Shaping an antibody Fv against a carboxymuconolactone decarboxylase family protein

One arginine stands out at the site we are about to explore: it sits on a helix, and both chains of our antibody reach it. The target is a carboxymuconolactone decarboxylase family protein from Actinomycetes. Every structure and binding effect here is computed, and none is measured in a laboratory.

Here is the target: MPFGGSLARRESELVILTVATERRCEYEREHHRLLGRRAGLTPAEIEGILADETVASLSPREQVLRESARVLVRTKDLDDVQWAALRRMTTEREAIELLLLVGHYDVLATTLTTLRLEPDKHR

And here is the starting Fv: VH: EVQLVESGGGLVQPDGSLRLSCAVSGYVSVNGGNWNWIRQTPGKGLEWVASVPGGDFSSYNPSVKGRITISRDGSKNTFYLQMNSLRAEDTAVYYCAKLSARGIDIFFDVWGQGTLVTVSS VL: DIQLTQSPSSLSASVGDRVTITCRASKSLSGEKFSDLNWYQQKPGRAPKLLIYAASKLQSGVPSRFSGSGSGTHFTLTISSLQPEDFATYYCQQLLLYPYTFGQGTKVEIK

In silico complex, binder last:
């Protein structure tokens, strides 16, 4: 994201961690563990997201952002009901920003996985 | 237009298993929709049982969690309810239903005719 | 879980009467842009049929004598002039939170 979007940094990091979890990308998971903490996610929230578990402390808006990211990575789309759920909690600009953010980190996960890049390791 | 037809109901013994089917017609594919099972007990109201949306992130009523699985098969344009460890309280008419959206509003606009499941005591 | 309580549980009325059914939710079903309360009609031996969605919007093909109103925790379904084909049980239903829940139903009988 070349400029700050309308999504908060906490929300962007929530989405990135969700993509990293869905893609099982260790580089993104490890890198964004620290960045998530700096953006205001608690250790419990981060570990719950990375473990693909229910995280009750997330707000309704954050739950929808997380679910939308999971669906987008898995299916590359949102059905009409899933889109409705997202649009109830976001502006059009925020929804587009979410699509671009998920797409960006999905591509990055493909790149890192294909190149066999891992934290503190050789290929 | 969109039509849903349940099948597979019948009499089953306690602790038995049964698989319900919902055949979908007039819709492109079950892979892209939000498909649900809703049951109705004799003399009682309606109870939502399970949902499978796009992405297969299924949700279940806590009353049936661990014993029931919703799934779909795009090649047959059909979705299913697998019921295991059946109990007397599972006796009901089971409806399949489609959850749809119009803008940001959501609703069950298409229902099947229902299929009766009876768990003998 | 969100509980929905309908009033009355049953009623008898004559053709031409105005009928009002209420639904009370244990939590608000409304946000800034939406109300997640729907109304369904069910005749004996048949599946439910959608009448009203988003508290007040009439489903396509449903007669205009049906109307819905309300927000938050209090909603009503009104039939302005009861017809013989309106003999049925009516359910409110919420889609805000899992598990999705229905009211217990209101049986409308014609005298």
């Amino acid at each position: 994201m070349p400029f700050g979007g309308s999504l908060a940094r906490r929300e962007s990091e929530l989405v990135i961690l969700t993509v990293a979890t869905e893609r099982r990308c260790e580089y993104e998971r490890e890198h964004h563990r620290l960045l998530g903490r700096r953006a205001g996610l608690t250790p419990a929230e981060i570990e719950g997201i990375l473990a693909d578990e229910t995280v009750a402390s997330l707000s309704p808006r954050e739950q929808v952002l997380r679910e939308s990211a999971r669906v987008l990575v898995r299916t590359k789309d949102l059905d009409d009901v899933q889109w409705a759920a997202l649009r109830r909690m976001t502006t059009e600009r925020e929804a587009i920003e979410l699509l671009l953010l998920v797409g960006h980190y999905d591509v990055l996960a493909t790149t890192l996985t294909t190149l066999r890049l891992e934290p503190d390791k050789h290929r | 237009e969109v039509q849903l037809v349940e099948s597979g109901g019948g009499l089953v013994q306690p602790d038995g298993s049964l698989r319900l089917s919902c055949a979908v017609s007039g819709y492109v594919s079950v892979n892209g929709g939000n498909w649900n099972w809703i049951r109705q007990t004799p003399g009682k109201g309606l109870e939502w049982v399970a949902s499978v949306p796009g992405g297969d992130f299924s949700s279940y009523n806590p009353s049936v969690k661990g014993r029931i699985t919703i799934s779909r098969d795009g090649s047959k344009n059909t979705f299913y309810l697998q019921m295991n460890s059946l109990r007397a309280e599972d006796t009901a008419v089971y409806y399949c239903a489609k959850l749809s959206a119009r803008g940001i509003d959501i609703f069950f606009d298409v229902w099947g005719q229902g299929t009766l499941v009876t768990v003998s005591s | 879980d969100i509980q929905l309580t309908q009033s009355p549980s049953s009623l008898s009325a004559s053709v031409g009467d105005r009928v009002t059914i209420t639904c009370r939710a244990s939590k608000s079903l409304s946000g800034e842009k939406f109300s997640d309360l729907n109304w369904y009609q069910q005749k004996p031996g048949r599946a439910p049929k959608l009448l009203i969605y988003a508290a007040s919007k009439l489903q396509s093909g449903v007669p205009s004598r049906f109307s819905g109103s309300g927000s938050g925790t209090h909603f009503t379904l009104t039939i302005s002039s009861l017809q013989p084909e309106d003999f049925a049980t009516y359910y409110c239903q919420q889609l805000l939170l899992y598990p999705y829940t229905f009211g217990q139903g209101t049986k409308v009988e014609i005298k």

Numbering runs sequentially along each chain, not by an antibody scheme. Binder residues always carry VH or VL, and the rest are the target's. Our arginine is R88, on a largely helical surface that also offers the hydrophobic V71 and V81, the basic R70, R74 and R87, and the acidic E67 and D79.

1. We begin with VH P53->L / VH S100->Y / VL D36->E. The proline grazes D79 and Q82, the serine grazes V81, and the aspartate forms a salt bridge with R88. With these substitutions, predicted association seems to hold, and we keep the starting design. The leucine rests on Q82 and the glutamate preserves the bridge, while VH G54 loses its hydrogen bond to D79. Gains and losses may cancel.

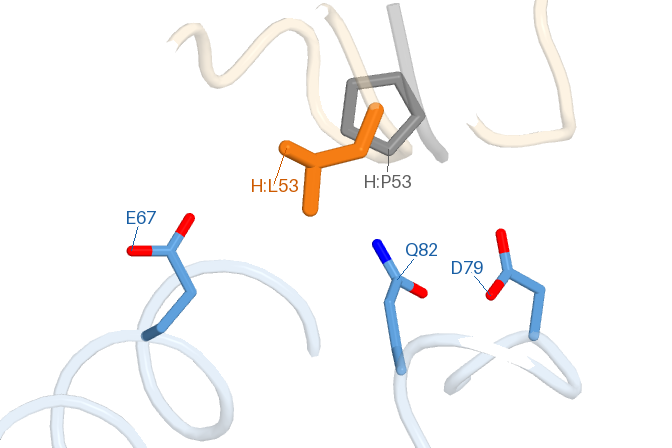
VH P53->L is shown with the old side chain gray, the new one orange, and target E67, D79 and Q82 blue. Only one of the repeated predictions is pictured each time, with dashes for its possible hydrogen bonds; only those that persist from model to model count as bonds in the text.

2. Next comes VH F57->E / VH L99->Y / VH A101->W. The CDR-H2 phenylalanine lies against R70, V71 and R74; both CDR-H3 residues touch V81, and the alanine also meets D80. The computed verdict is greatly reduced binding. No reliable pose emerges, so lost hydrophobic contact and crowding around V81 are only guesses.

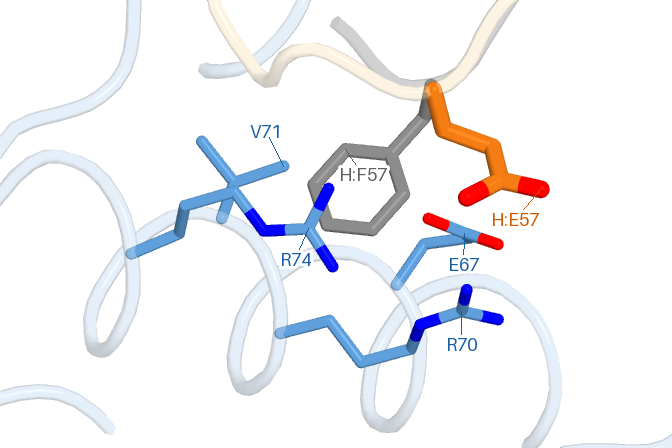
VH F57->E is laid onto the earlier pose beside target R70, V71 and R74.

3. Now take VH G55->P alone, at a CDR-H2 glycine that brushes R74 and T75. In the model, it renders the binder far less sticky. The complex has no dependable arrangement. Proline restricts the backbone and removes its amide hydrogen, which this loop may not tolerate.

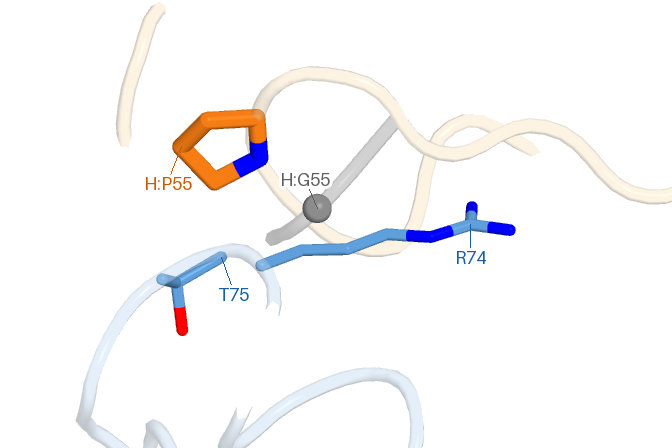
VH G55->P appears beside target R74 and T75.

4. Consider VH F57->E / VH G103->R / VH I106->P. The phenylalanine covers R70, V71 and R74, while in CDR-H3 the glycine skims A84 and the isoleucine touches V81. This mutant is expected to bind much less tightly. We have no trustworthy contacts to read, though proline could distort CDR-H3 and arginine adds charge near an already basic helix.

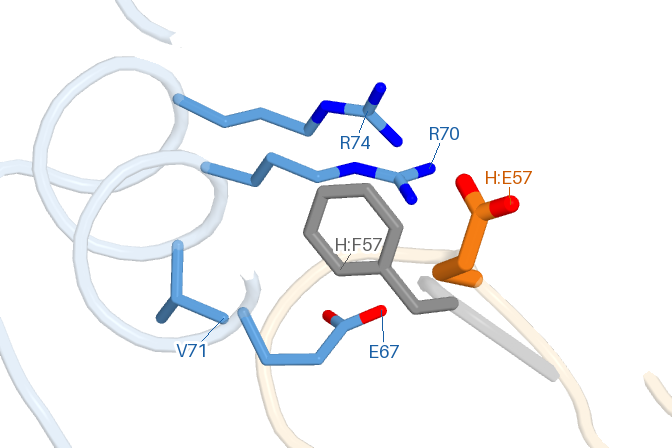
VH F57->E is superimposed on the earlier pose, with target E67, R70, V71 and R74.

5. In VH G32->N / VH G55->F / VH F57->L, we replace a CDR-H1 glycine grazing D79, the glycine near R74 and T75, and the ring on R70, V71 and R74. Modelling suggests far poorer binding. The binder cannot be placed with confidence. Losing two glycines may strain the loops, but no substitution is isolated.

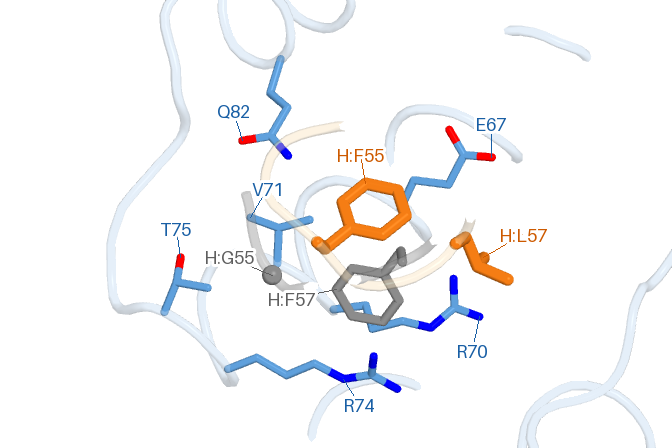
VH F57->L and VH G55->F are drawn with target R70, V71, R74 and T75.

6. We turn to VH G54->L / VH G55->Q / VL D36->Y. The first glycine's backbone hydrogen-bonds to D79 and Q82, the second brushes R74 and T75, and the aspartate pairs with R88. Predicted association deteriorates sharply. No convincing pose remains. Tyrosine cannot supply the salt bridge, and CDR-H2 may also be crowded.

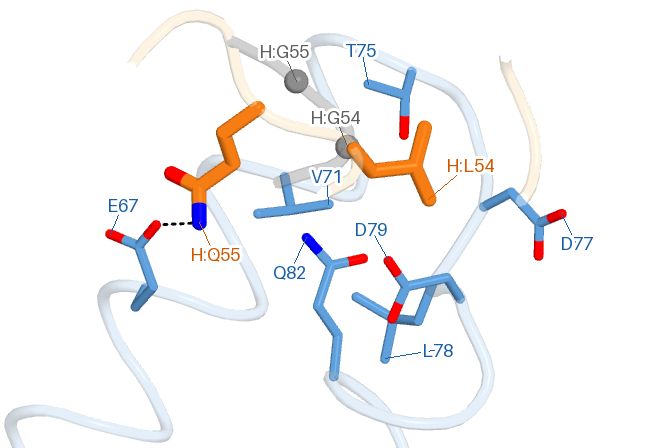
VH G54->L and VH G55->Q appear with target T75, D79 and Q82.

7. Next is VH P53->Y / VH G55->K / VH F57->A, all in CDR-H2. The proline skims D79 and Q82, the glycine skims R74 and T75, and the phenylalanine covers R70, V71 and R74. The modelled verdict is essentially unchanged binding, so the starting design stays. Tyrosine hydrogen-bonds to E67 and touches Q82, lysine rests on T75, and alanine only grazes T75. New contacts may offset the loss of the ring and of the VH G54 hydrogen bonds.

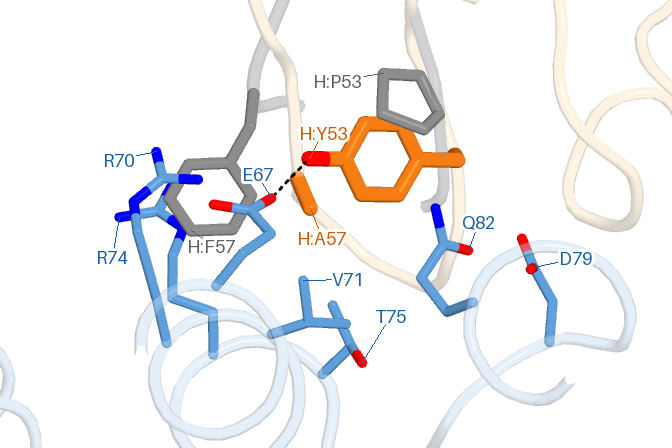
VH P53->Y and VH F57->A are shown among target E67, V71, R74, T75 and Q82.

8. Now try VH P53->Y / VH I104->K / VL K33->W. Besides the proline near D79 and Q82, this replaces an isoleucine lying on R87 and R88 and a lysine hydrogen-bonded to the R87 backbone. The calculation makes this binder much less sticky. With no credible pose, we can only suspect that a lysine facing two arginines, or the lost hydrogen bond, is costly.

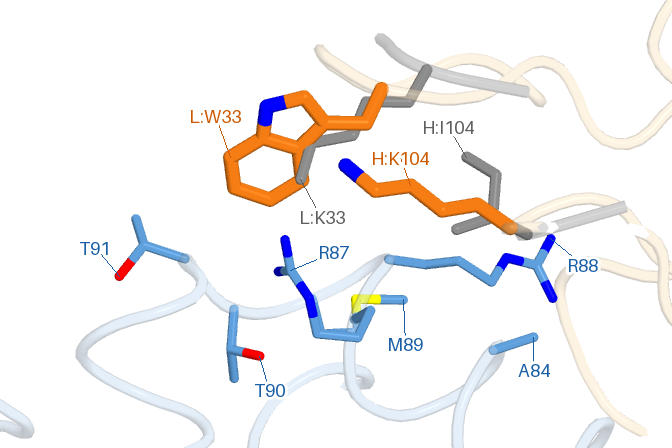
VH I104->K and VL K33->W appear with target R87, R88 and T90.

9. Here is VH P53->Y by itself, replacing that light touch on D79 and Q82. It is predicted to leave the binder holding more tightly, and this becomes the best design so far. The tyrosine lies against E67 and hydrogen-bonds to it, while VL L96 and VL L97 reach P60. These gains apparently outweigh the lost VH G54 bonds to D79 and Q82. Its companions probably masked the benefit in mutants 7 and 8.

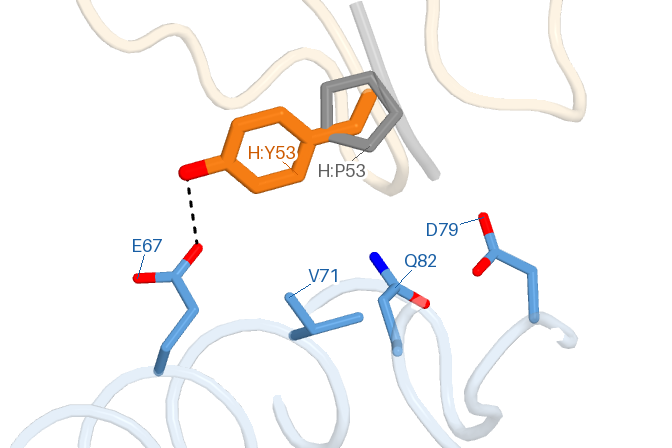
VH P53->Y is drawn with target E67, V71, D79 and Q82.

10. Carrying that tyrosine forward, we come to VL F34->L, at a CDR-L1 ring resting on R88 and M89. Computation suggests much poorer binding. Leucine keeps R88 but loses M89, and VH I106 comes away from V81, A84 and A85. The broad ring may help seat both chains against this helix.

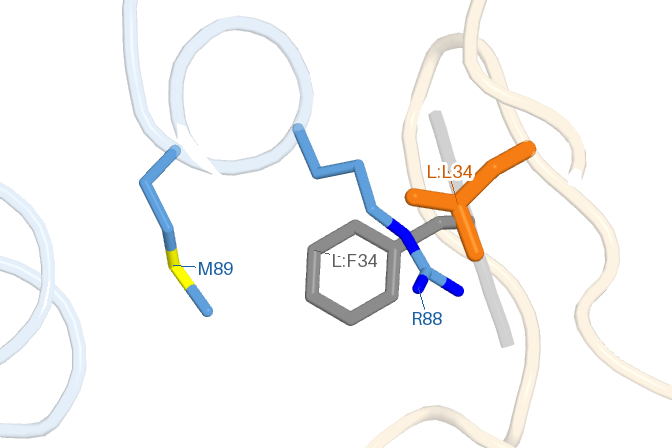
VL F34->L is shown beside target R88 and M89.

11. Take VH D56->Y / VL K33->W / VL F34->D. The aspartate grazes R74, the lysine bonds to the backbone of R87 and T90, and the phenylalanine covers R88 and M89. Modelled association falls steeply. No pose is reliable, but the result fits the previous mutant, where replacing that ring alone is costly.

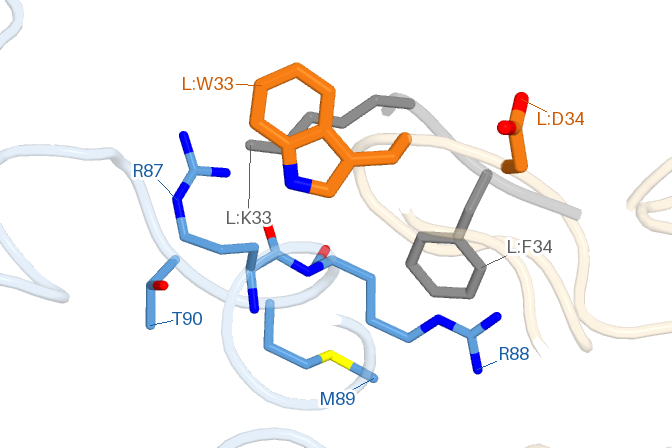
VL K33->W and VL F34->D are laid onto the earlier pose beside target R87, R88, M89 and T90.

12. In VH V28->K / VH N34->Y / VL S35->D, the valine and serine have no lasting target contact, and the CDR-H1 asparagine just reaches V81. The predicted verdict is improved binding, and all three substitutions join the best design so far. Tyrosine now presses against V81, while the other two still make no steady contact. Covering that hydrophobic valine is a plausible explanation, although no mutant separates the three.

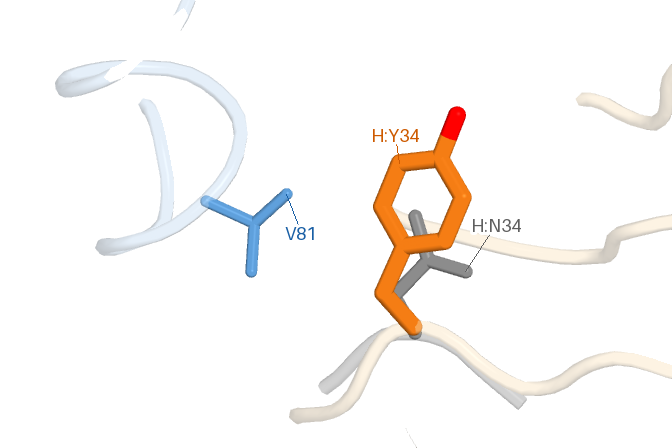
VH N34->Y appears next to target V81.

13. Now VH I106->L changes the branching of a side chain touching V81, A84 and A85. In the model, the binder is about as sticky as before, so isoleucine stays. Leucine touches V81 and R88, and VH A101 loses D80. This looks like an even trade between similar hydrophobic residues.

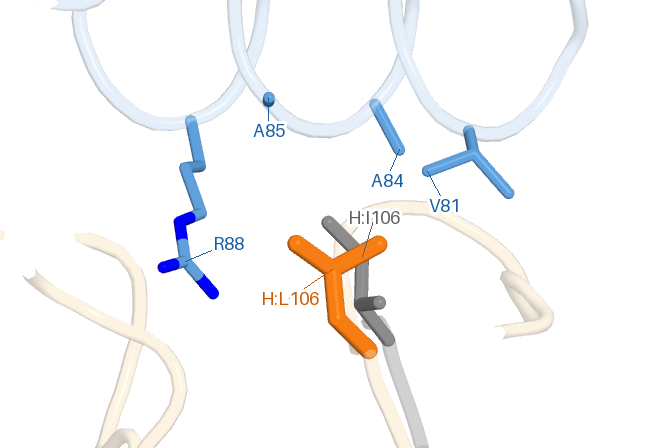
VH I106->L is drawn with target V81, A84, A85 and R88.

14. Next, VL D36->Y alone replaces the CDR-L1 aspartate that lies against R88 and pairs with its charge. We expect from the calculation a far looser hold. Tyrosine still touches R88, but the salt bridge is gone, VL K33 leaves R88, and VH I106 loses A84 and A85. Since glutamate is tolerated in mutant 1, negative charge is probably what matters.

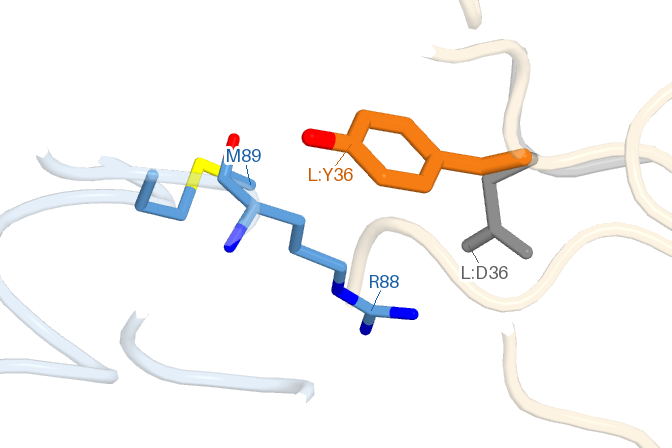
VL D36->Y is shown beside target R88 and M89.

15. Consider VH G33->D / VH I104->P / VL L96->F. The glycine brushes D79, the isoleucine lies along R87 and R88, and the leucine touches P60. Modelling points to much poorer binding. It yields no dependable pose; repulsion from D79 and a kink in CDR-H3 are both possible.

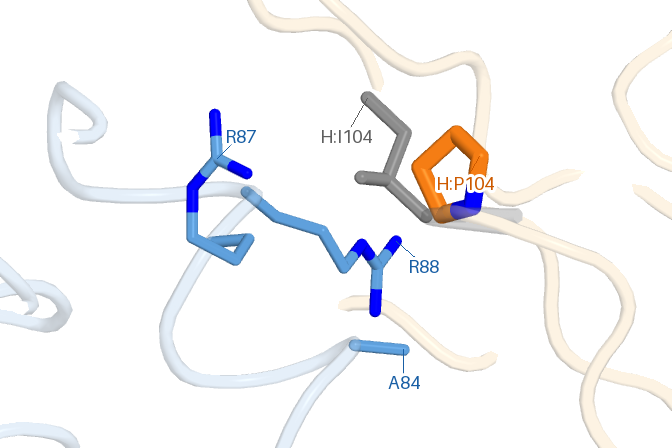
VH I104->P appears with target A84, R87 and R88.

16. We move to VH F57->L / VH I106->L / VL Y98->K. The phenylalanine covers R70, V71 and R74, the isoleucine meets V81, A84 and A85, and the CDR-L3 tyrosine has no stable contact. Predicted association improves, and all three enter the best design so far. VH L57 keeps the ring's partners, VH L106 touches V81, A85 and R88, and VL K98 forms a salt bridge with E67, which loses its hydrogen bond to VH Y53. The new charge pair may drive the gain, but it is not tested alone.

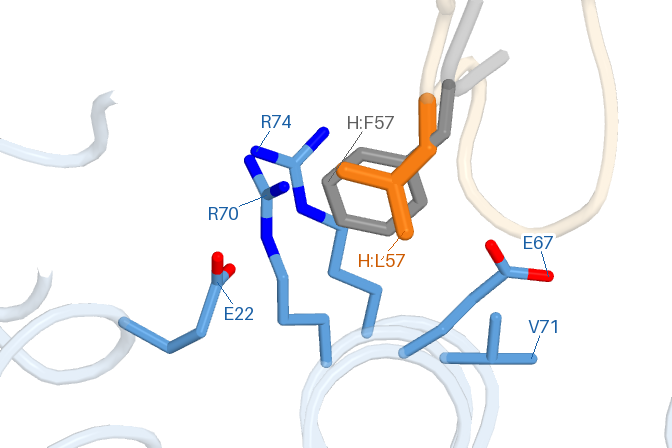
VH F57->L is drawn with target E67, R70, V71 and R74.

17. Now take VH S100->F, at a CDR-H3 serine that skims V81. The computed verdict is about the same binding, so serine stays. Phenylalanine also only skims V81, though VH A101 regains D80. The added bulk seems to find little target surface to cover.

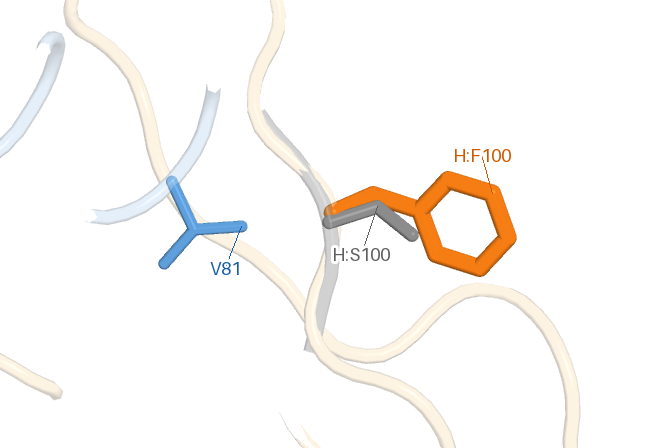
VH S100->F is shown near target V81.

The best design overall is mutant 16, predicted to bind far better than the start. It carries VH V28->K / VH N34->Y / VH P53->Y / VH F57->L / VH I106->L / VL S35->D / VL Y98->K.

Here is its sequence: VH: EVQLVESGGGLVQPDGSLRLSCAVSGYKSVNGGYWNWIRQTPGKGLEWVASVYGGDLSSYNPSVKGRITISRDGSKNTFYLQMNSLRAEDTAVYYCAKLSARGIDLFFDVWGQGTLVTVSS VL: DIQLTQSPSSLSASVGDRVTITCRASKSLSGEKFDDLNWYQQKPGRAPKLLIYAASKLQSGVPSRFSGSGSGTHFTLTISSLQPEDFATYYCQQLLLKPYTFGQGTKVEIK

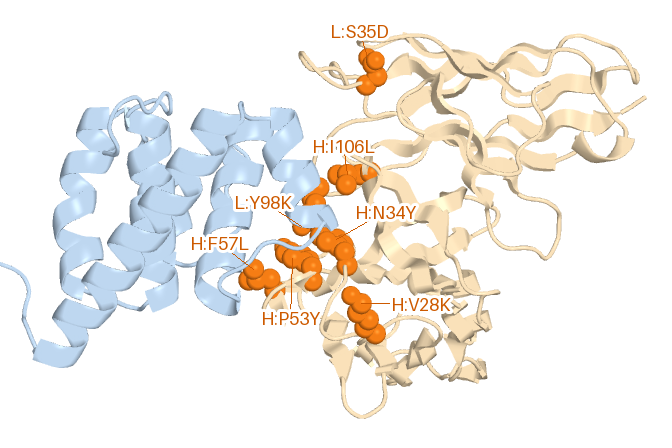
The final complex has the target in pale blue and the binder in pale orange, with side chains that differ from the start as orange spheres.

So what does this target want? Around R88, the predictions favor an acid at VL 36 and an aromatic ring at VL 34, each supported by a single substitution. Beside them, VH I104 lies along R87 and R88, and VL K33 bonds to the target backbone. Around V81, they favor hydrophobic cover from VH Y34, VH L99, VH A101 and either leucine or isoleucine at VH 106.

Toward E67, they favor tyrosine at VH 53, the one gain isolated by itself, and, less certainly, lysine at VL 98. Leucine or phenylalanine at VH 57 suits V71 and its flanking arginines, while VL L96 and VL L97 cover P60.

The predictions argue against proline at VH 55, and against losing the acid or the ring beside R88. Prolines in CDR-H3, glutamate at VH 57 and tryptophan at VL 33 also deserve caution, though we see them only in combinations, where the blame cannot be assigned.